Designing a minibinder against an Aerococcus SseB domain

An exposed beta strand poses a particular chemical problem. Its backbone offers hydrogen bonds to a partner strand, but the side chains around it mix greasy surfaces with charges of both signs, and a binder has to accommodate them all. Such a site was the subject of this run against the SseB protein N-terminal domain-containing protein from Aerococcus. All structures and binding effects described here were computed, and none was measured.

Target sequence: MLYFMERKGGLLMTKDIEAVIDRYKEEKTGANTLALLQAVQKSQFQVLLAKDQDGARAGEQERLITVKSPDALTYLAVFTPRGLEAVLADLGPLNTKDLAYADLAAMFMDEKDNPQLAGFMINNNTDHIKFTRELIQKIART

Starting 93-residue binder: MSFEDLLEEFPPPVILQIFAALKSSLSSSARYFLFAIEVPDGTRVYLIIHNVSPSRPLRVSVFYRDKRGRRKKRVFRLRRAFLRRLIREAEAQ

Predicted starting complex, target first:
């Protein structure tokens, strides 16, 4: 939802998502898991766009770069600022687009939407945080 | 530089992961993949694979650092039949 933004009154900052990810990876307690789920819901992420190819064009959603996890399932690749910086340091500049969690979640609410995708993965190059379709739908029910 | 020539620049564990990524892409309906390959010695290789149509070659962009640490990008258009043979040969050994 929100990019990093400093506000009076101590509102949550998007850079806090990266600290929450770090604590979750260090110790996967119930409290840290809940903090991660809450922080992700308040966050905005960047997705990578494939460059146009000669001869064929796809809509913006079909140009989104995906990743395959060890579970053989395909996920939409999404990044925090730190994760994006790390991947672009190795890849060089790529086109990106910002999506809030609400935008990402909407892609997975109907089983017929994006059937090739099992969910999204935050920072596939460093943190490998998976948000499966099942988890996304569970969050929406609560 | 051929795709096979490029593979000679990588240690065997990286080559195996490249083949796994290619095999996964050939069997998938997804059109665009990013694979991040990292081995214990700190070597990182990224692949962006364009799998737009089963009737067209795969476009494989390989991002890596050479021995001097310089970023390199190599792009290959690899016929699916060639890839299937290459993968079968690698799996036989």
């Amino acid at each position: 939802m929100l990019y990093f933004m400093e506000r009076k009154g101590g509102l949550l900052m998007t850079k806090d998502i990266e600290a929450v990810i770090d604590r979750y990876k260090e110790e996967k307690t119930g409290a840290n898991t809940l903090a991660l789920l809450q922080a992700v819901q308040k966050s905005q992420f960047q997705v990578l766009l494939a460059k146009d190819q000669d001869g064929a064009r796809a809509g913006e959603q079909e140009r989104l770069i995906t990743v395959k996890s060890p579970d053989a399932l395909t996920y939409l690749a999404v990044f925090t600022p730190r994760g994006l910086e790390a991947v672009l340091a190795d890849l060089g500049p790529l086109n990106t687009k910002d999506l809030a969690y609400a935008d990402l979640a909407a892609m997975f609410m109907d089983e017929k939407d994006n059937p090739q995708l099992a969910g999204f993965m935050i920072n596939n190059n460093t943190d490998h945080i998976k948000f499966t379709r099942e988890l996304i739908q569970k969050i929406a029910r609560t | 530089m051929s795709f096979e020539d490029l593979l000679e620049e990588f240690p065997p564990p990286v080559i195996l992961q490249i083949f796994a990524a290619l095999k996964s892409s050939l069997s998938s309906s997804a059109r665009y993949f990013l694979f991040a390959i990292e081995v214990p010695d700190g070597t990182r290789v990224y692949l962006i694979i364009h799998n737009v149509s089963p009737s067209r070659p795969l476009r494989v962009s390989v991002f890596y650092r050479d021995k001097r640490g310089r970023r390199k990008k190599r792009v290959f258009r690899l016929r699916r039949a060639f890839l299937r043979r290459l993968i079968r040969e690698a799996e036989a050994q």

In the starting model, the binder's first strand paired with the target's backbone at T66, while other strands reached the target helix carrying D90 and L91. A script chose the mutations, applying each round's set to the incumbent, the best design so far. Mutated positions are always the binder's.

The first round combined Y32T, F35L and R65M. Y32 had rested against target A50, E62, R63 and I65, F35 against target K68, and R65 had formed a salt bridge with target D90. Predicted affinity fell. No reliable pose emerged, perhaps because two aromatic rings and a charge pair disappeared together.

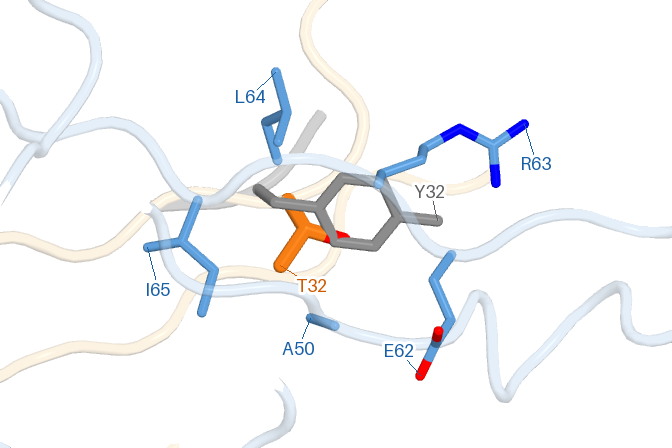
Y32T near target A50, E62, R63 and I65, with the old side chain gray, the new one orange and target residues blue. The close-ups each come from a single predicted structure, whose polar contacts are dashed; some don't hold up in repeat predictions, and the text doesn't count them.

Round two paired L34V with R65M. L34 had touched target V67 and shared a backbone hydrogen bond with target T66, while R65 held target D90. The result was a predicted loss, again without a dependable pose. The missing salt bridge was a suspect common to both rounds, though the shorter valine may also have mattered.

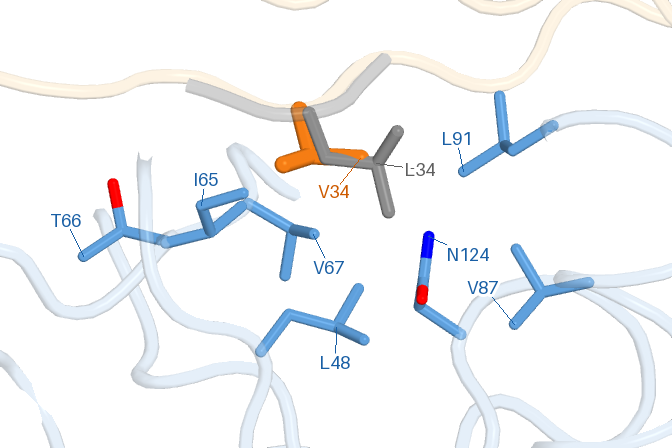
L34V laid onto the incumbent's pose, near target I65, T66 and V67.

Next came Y46Q and H50I. Y46 had lain against target V87, D90 and L91 and hydrogen-bonded to D90, whereas H50 only grazed target A50 and Q53. The pair was predicted to destabilize the complex severely. The binder could not be placed with confidence, plausibly because glutamine covers a hydrophobic helix face poorly.

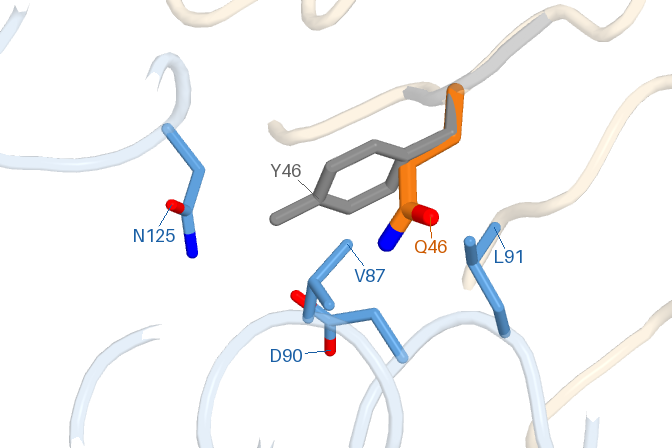
Y46Q laid onto the incumbent's pose, near target V87, D90 and L91.

Round four introduced S27D, Y32F, F33L and I48L. S27 had no lasting contact, Y32 occupied the patch around target A50, F33 touched target K68, and I48 touched target I65. This set gave a predicted gain and became the incumbent. F32 traded target E62 for K51, L33 settled against target T66 and V67, and L48 kept its partner. Binder R31 also gained a salt bridge to target D52. A better hydrophobic fit along the paired strands is possible, though no single mutation could be credited.

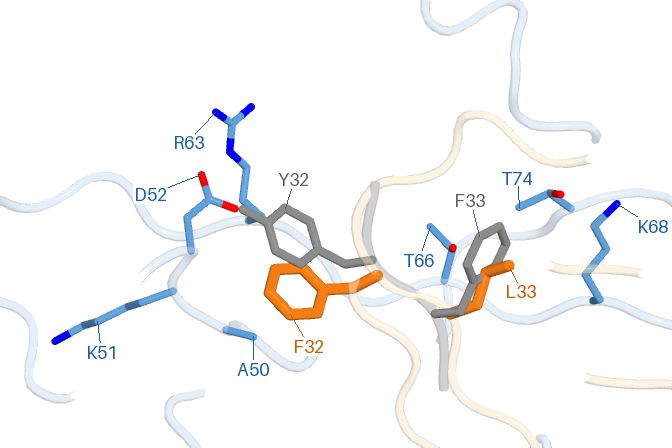
Y32F and F33L near target A50, K51, T66 and K68.

S24L, E38P and H50E followed. S24 had touched target K68, E38 had brushed target N125, and H50 now hydrogen-bonded to target D52. Predicted affinity rose, and all three were carried forward. L24 reached target A72 as well as K68, and binder R44 came against target N125, while P38 and E50 made no stable contact and binder R31 lost its bridge. Leucine's extra nonpolar surface may have contributed.

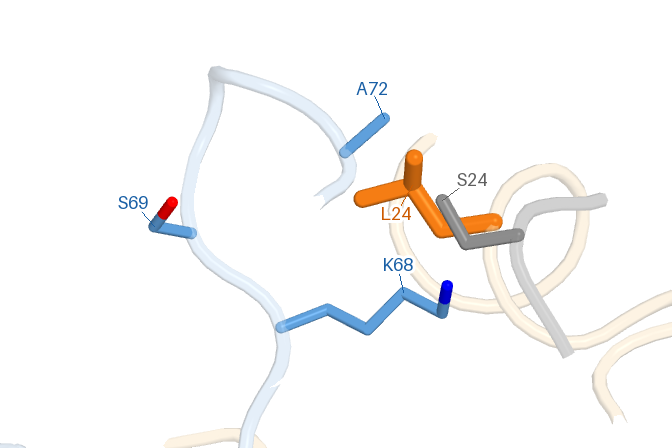
S24L near target K68, S69 and A72.

Round six tried A30S, F32R and L33V. A30 had skimmed target T66 and T74, F32 covered the target's A50 and I65 patch, and L33 lay along target T66 through K68. The combination was predicted to be deleterious. S30 hydrogen-bonded to target T74 and R32 to the backbone of target E62, but R32 stopped touching target I65 and V33 lost its packing on target T66. The new polar bonds apparently did not repay the lost packing.

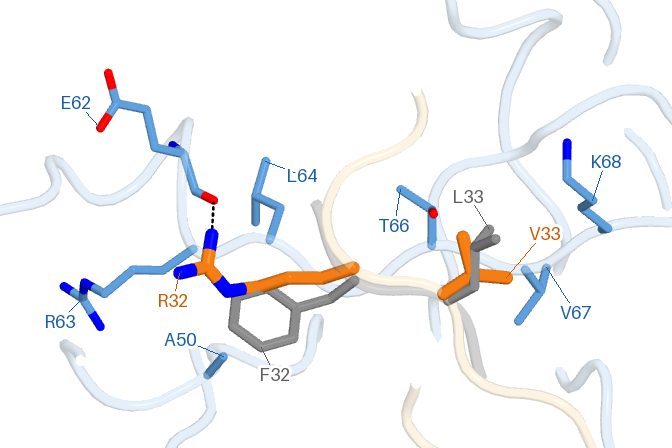
F32R and L33V near target A50, E62, R63 and V67.

Round seven replaced four arginines through R31H, R44T, R65Q and R71I. R31 had hardly reached target E62, R44 bonded to the backbone of target N125, R65 paired with target D90, and R71 touched D90 while bonding to the backbone of target A89. A large predicted loss followed, with no trustworthy pose. Stripping positive charge from around that aspartate was a likely contributor.

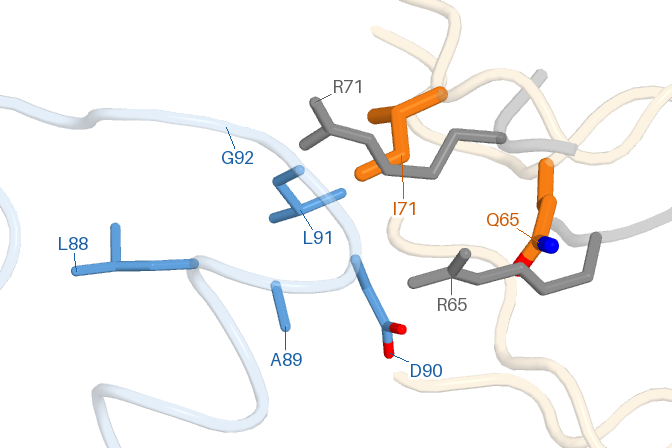
R71I and R65Q near target A89, D90 and L91.

S2T and N51I, in round eight, changed two loop residues with no regular target contact. They were predicted to boost binding and entered the incumbent. Neither new side chain engaged the target, although binder L24 gained a hydrogen bond involving the backbone at target K68, and binder R31 moved against target R63. Any benefit was presumably indirect.

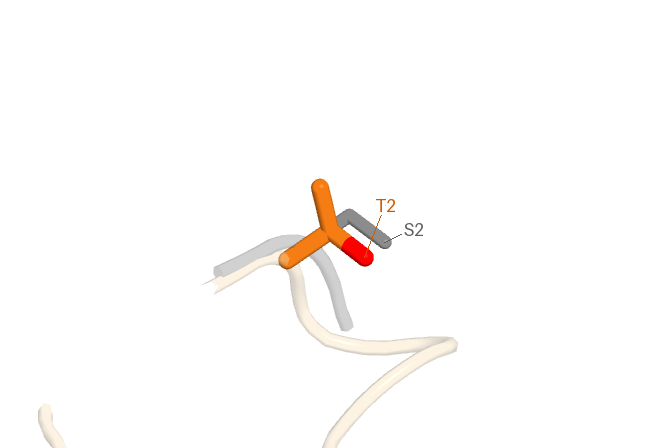
S2T, with no target residue close enough to draw.

Round nine made A36G and R71Q. A36 had touched target N125, and R71 had engaged target A89 and D90. Predicted affinity fell steeply, and the pose became uncertain. Glycine may have loosened the strand, and glutamine lacks arginine's reach and charge, so either could have been responsible.

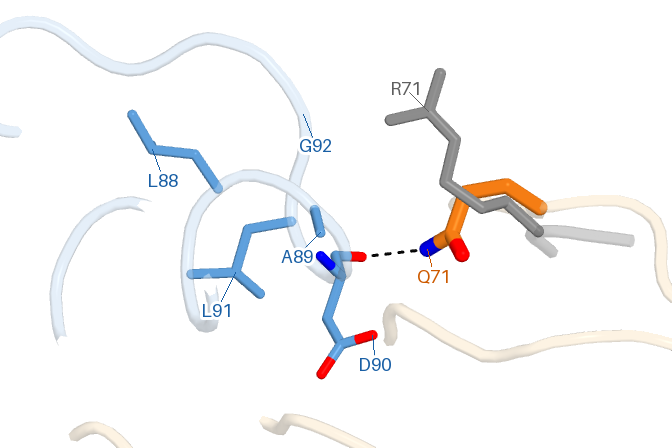
R71Q near target A89, D90 and L91.

V52Q stood alone in round ten, altering a loop valine that leaned on target D54. It was predicted to diminish binding sharply. Q52 only brushed target Q53 and D54, binder E50 lost a hydrogen bond it had by then formed to the D54 backbone, and binder F32 lost touch with target D52. Valine probably helped seat the two loops together.

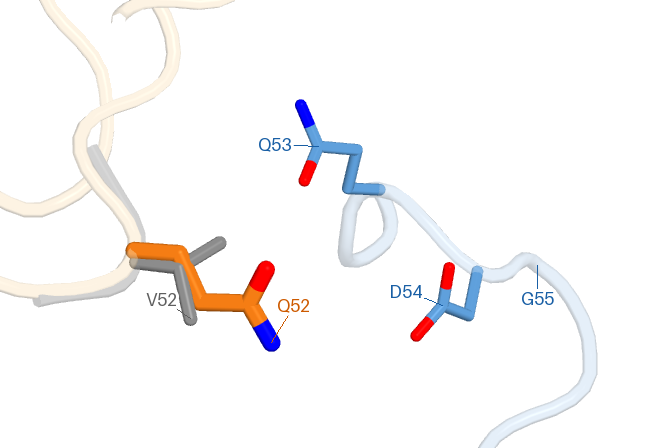
V52Q near target Q53, D54 and G55.

Round eleven brought S28P, R31M, L34Y and R71Q. S28 had grazed target K68, R31 once more bridged to target D52, L34 touched target I65 and made backbone bonds to target T66 and N124, and R71 held target A89 and D90. The set was predicted to be strongly deleterious. No credible pose remained, as with the earlier replacements of R71, though a bulky tyrosine could also have crowded the strand pairing.

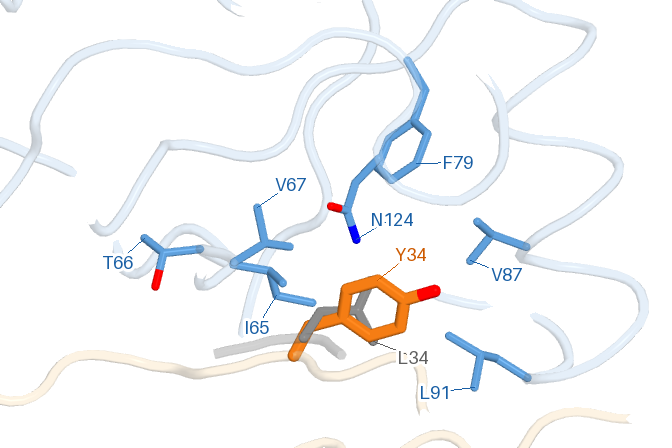
L34Y near target I65, T66, V67 and N124.

In round twelve, T2S accompanied F32Y and F63Y. T2 had no partner, F32 spanned target A50, K51, D52, R63 and I65, and F63 rested on target L91. Predicted affinity declined. Y63 kept its contact, but Y32 no longer reached target K51 or D52, and binder L24 and L34 each lost a hydrogen bond. The added hydroxyls may have shifted the fit.

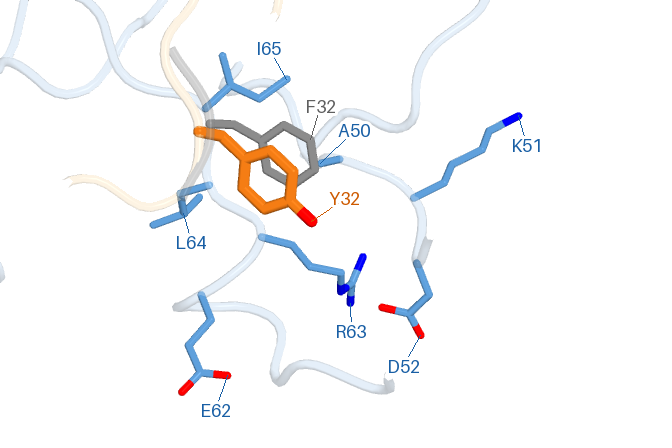
F32Y near target A50, K51, D52 and R63.

Round thirteen combined T2S, D27S, V52P and L83I. T2 and L83 had no sustained contacts, D27 skimmed target K68, and V52 touched target D54. The predicted loss was large. P52 lost that contact and binder E50 again lost its bond to the D54 backbone, although binder R56 formed a salt bridge with D54. The resemblance to V52Q suggested that position 52 was involved.

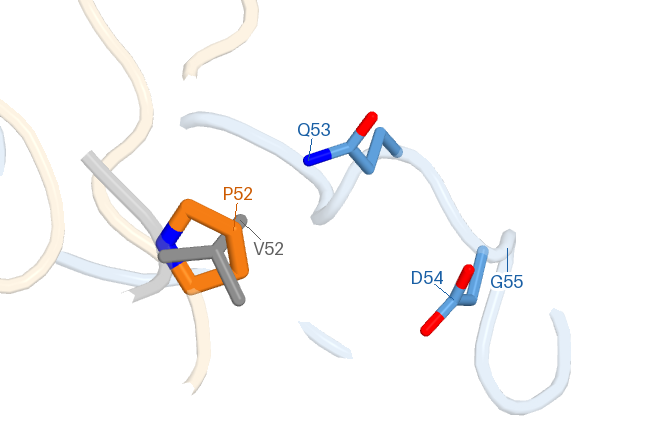
V52P near target Q53, D54 and G55.

S61D, in round fourteen, changed a strand serine with no persistent target contact. It was predicted to stabilize the complex and joined the incumbent. The aspartate found no target partner either, so the contacts did not explain the gain.

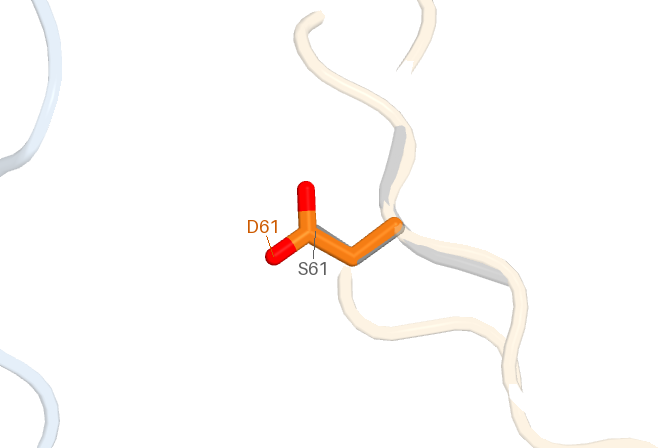
S61D, with no target residue near enough to show.

Round fifteen tested R31Q, replacing an arginine that paired with target D52 but also pressed against the positively charged target R63. The mutation was predicted to be neutral and was not kept. Q31 hydrogen-bonded to target T66 instead. Losing an attraction and a repulsion together may have roughly balanced out.

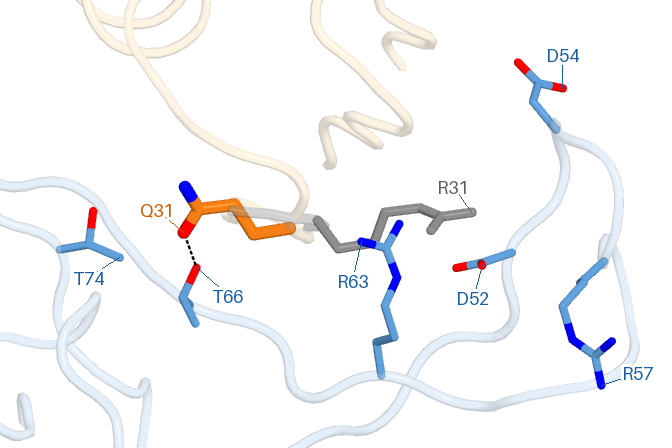
R31Q near target D52, R63 and T66.

R31A, E50Q and F63W made up round sixteen. R31 had engaged target D52 and R63, E50 had bonded to the backbone of target Q53 and D54 despite the nearby acids, and F63 had touched target L91. Predicted affinity dropped markedly. A31 kept only target R63, W63 added a bond to the backbone of target L91, and Q50 lost the bond to target D54. Relieving charge repulsion may have mattered less than gripping that loop, though tryptophan's bulk was another candidate.

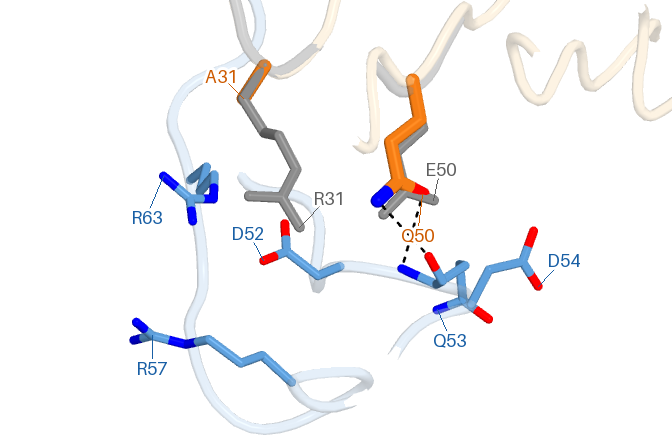
E50Q and R31A near target D52, Q53, D54 and R63.

Round seventeen applied F35N to the ring lying against target K68. This brought a predicted loss. N35 scarcely reached the lysine, and binder R31 and F32 shifted their contacts. Lysine has a long hydrocarbon stem, which an aromatic ring probably covers better than a short amide can.

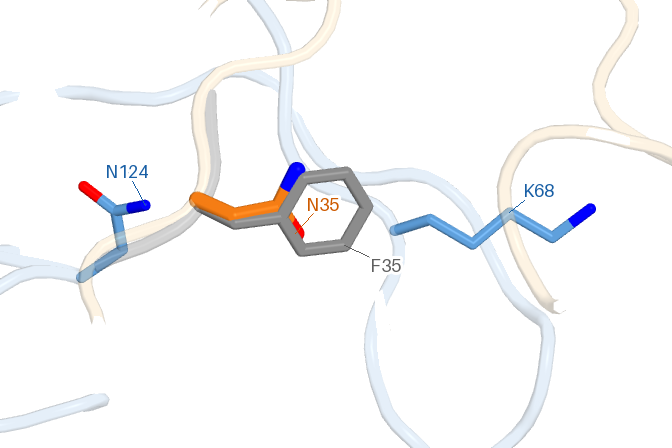
F35N near target K68 and N124.

Round eighteen made L24M, R31L and F32K. L24 had touched target K68 and A72, R31 target D52 and R63, and F32 the patch around target A50 and I65. The trio was predicted to diminish binding greatly. M24 and L31 made only glancing contacts. K32 kept the ring's neighbors and gained a salt bridge to target D52, but sat close to target R63. Weaker packing and that repulsion may have outweighed the bridge.

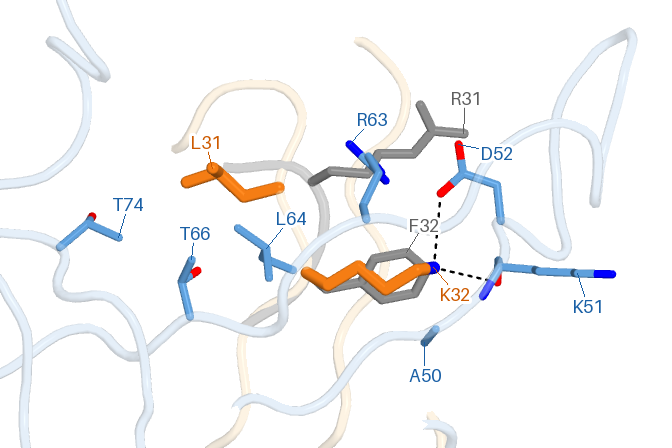
F32K and R31L near target A50, K51, D52 and R63.

The overall best was the incumbent from round fourteen, carrying S2T, S24L, S27D, Y32F, F33L, E38P, I48L, H50E, N51I and S61D. Its interface was modelled with confidence, and its predicted binding was far better than the starting design's.

Final sequence: MTFEDLLEEFPPPVILQIFAALKLSLDSSARFLLFAIPVPDGTRVYLLIEIVSPSRPLRVDVFYRDKRGRRKKRVFRLRRAFLRRLIREAEAQ

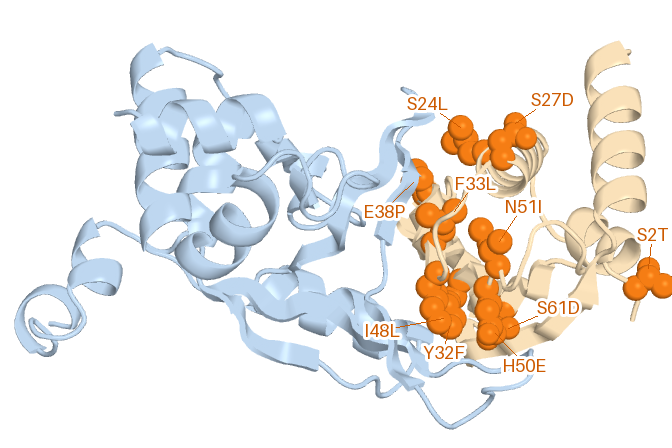
The final complex, with the target pale blue, the binder pale orange and side chains that differ from the start as orange spheres.

The predictions favor a binder strand paired with target T66 and lined with hydrophobic side chains: phenylalanine at 32, leucines at 33 and 34, and phenylalanine at 35 against target K68, with binder L24 and L48 alongside. At the target helix, they favor binder Y46 and F63 over L91, and binder R65 and R71 beside D90. At the target's Q53 and D54 loop, they favor valine at binder position 52 and the backbone grip of binder E50. Binder position 31 accepted glutamine, and D61 helped for unexplained reasons.

The clearest things to avoid, by these predictions, are glutamine at binder position 52 and asparagine at 35, each tested alone. Evidence from combined mutations also argues against a positive charge at binder position 32, removing the arginines near target D90, and trading close packing for an extra polar bond.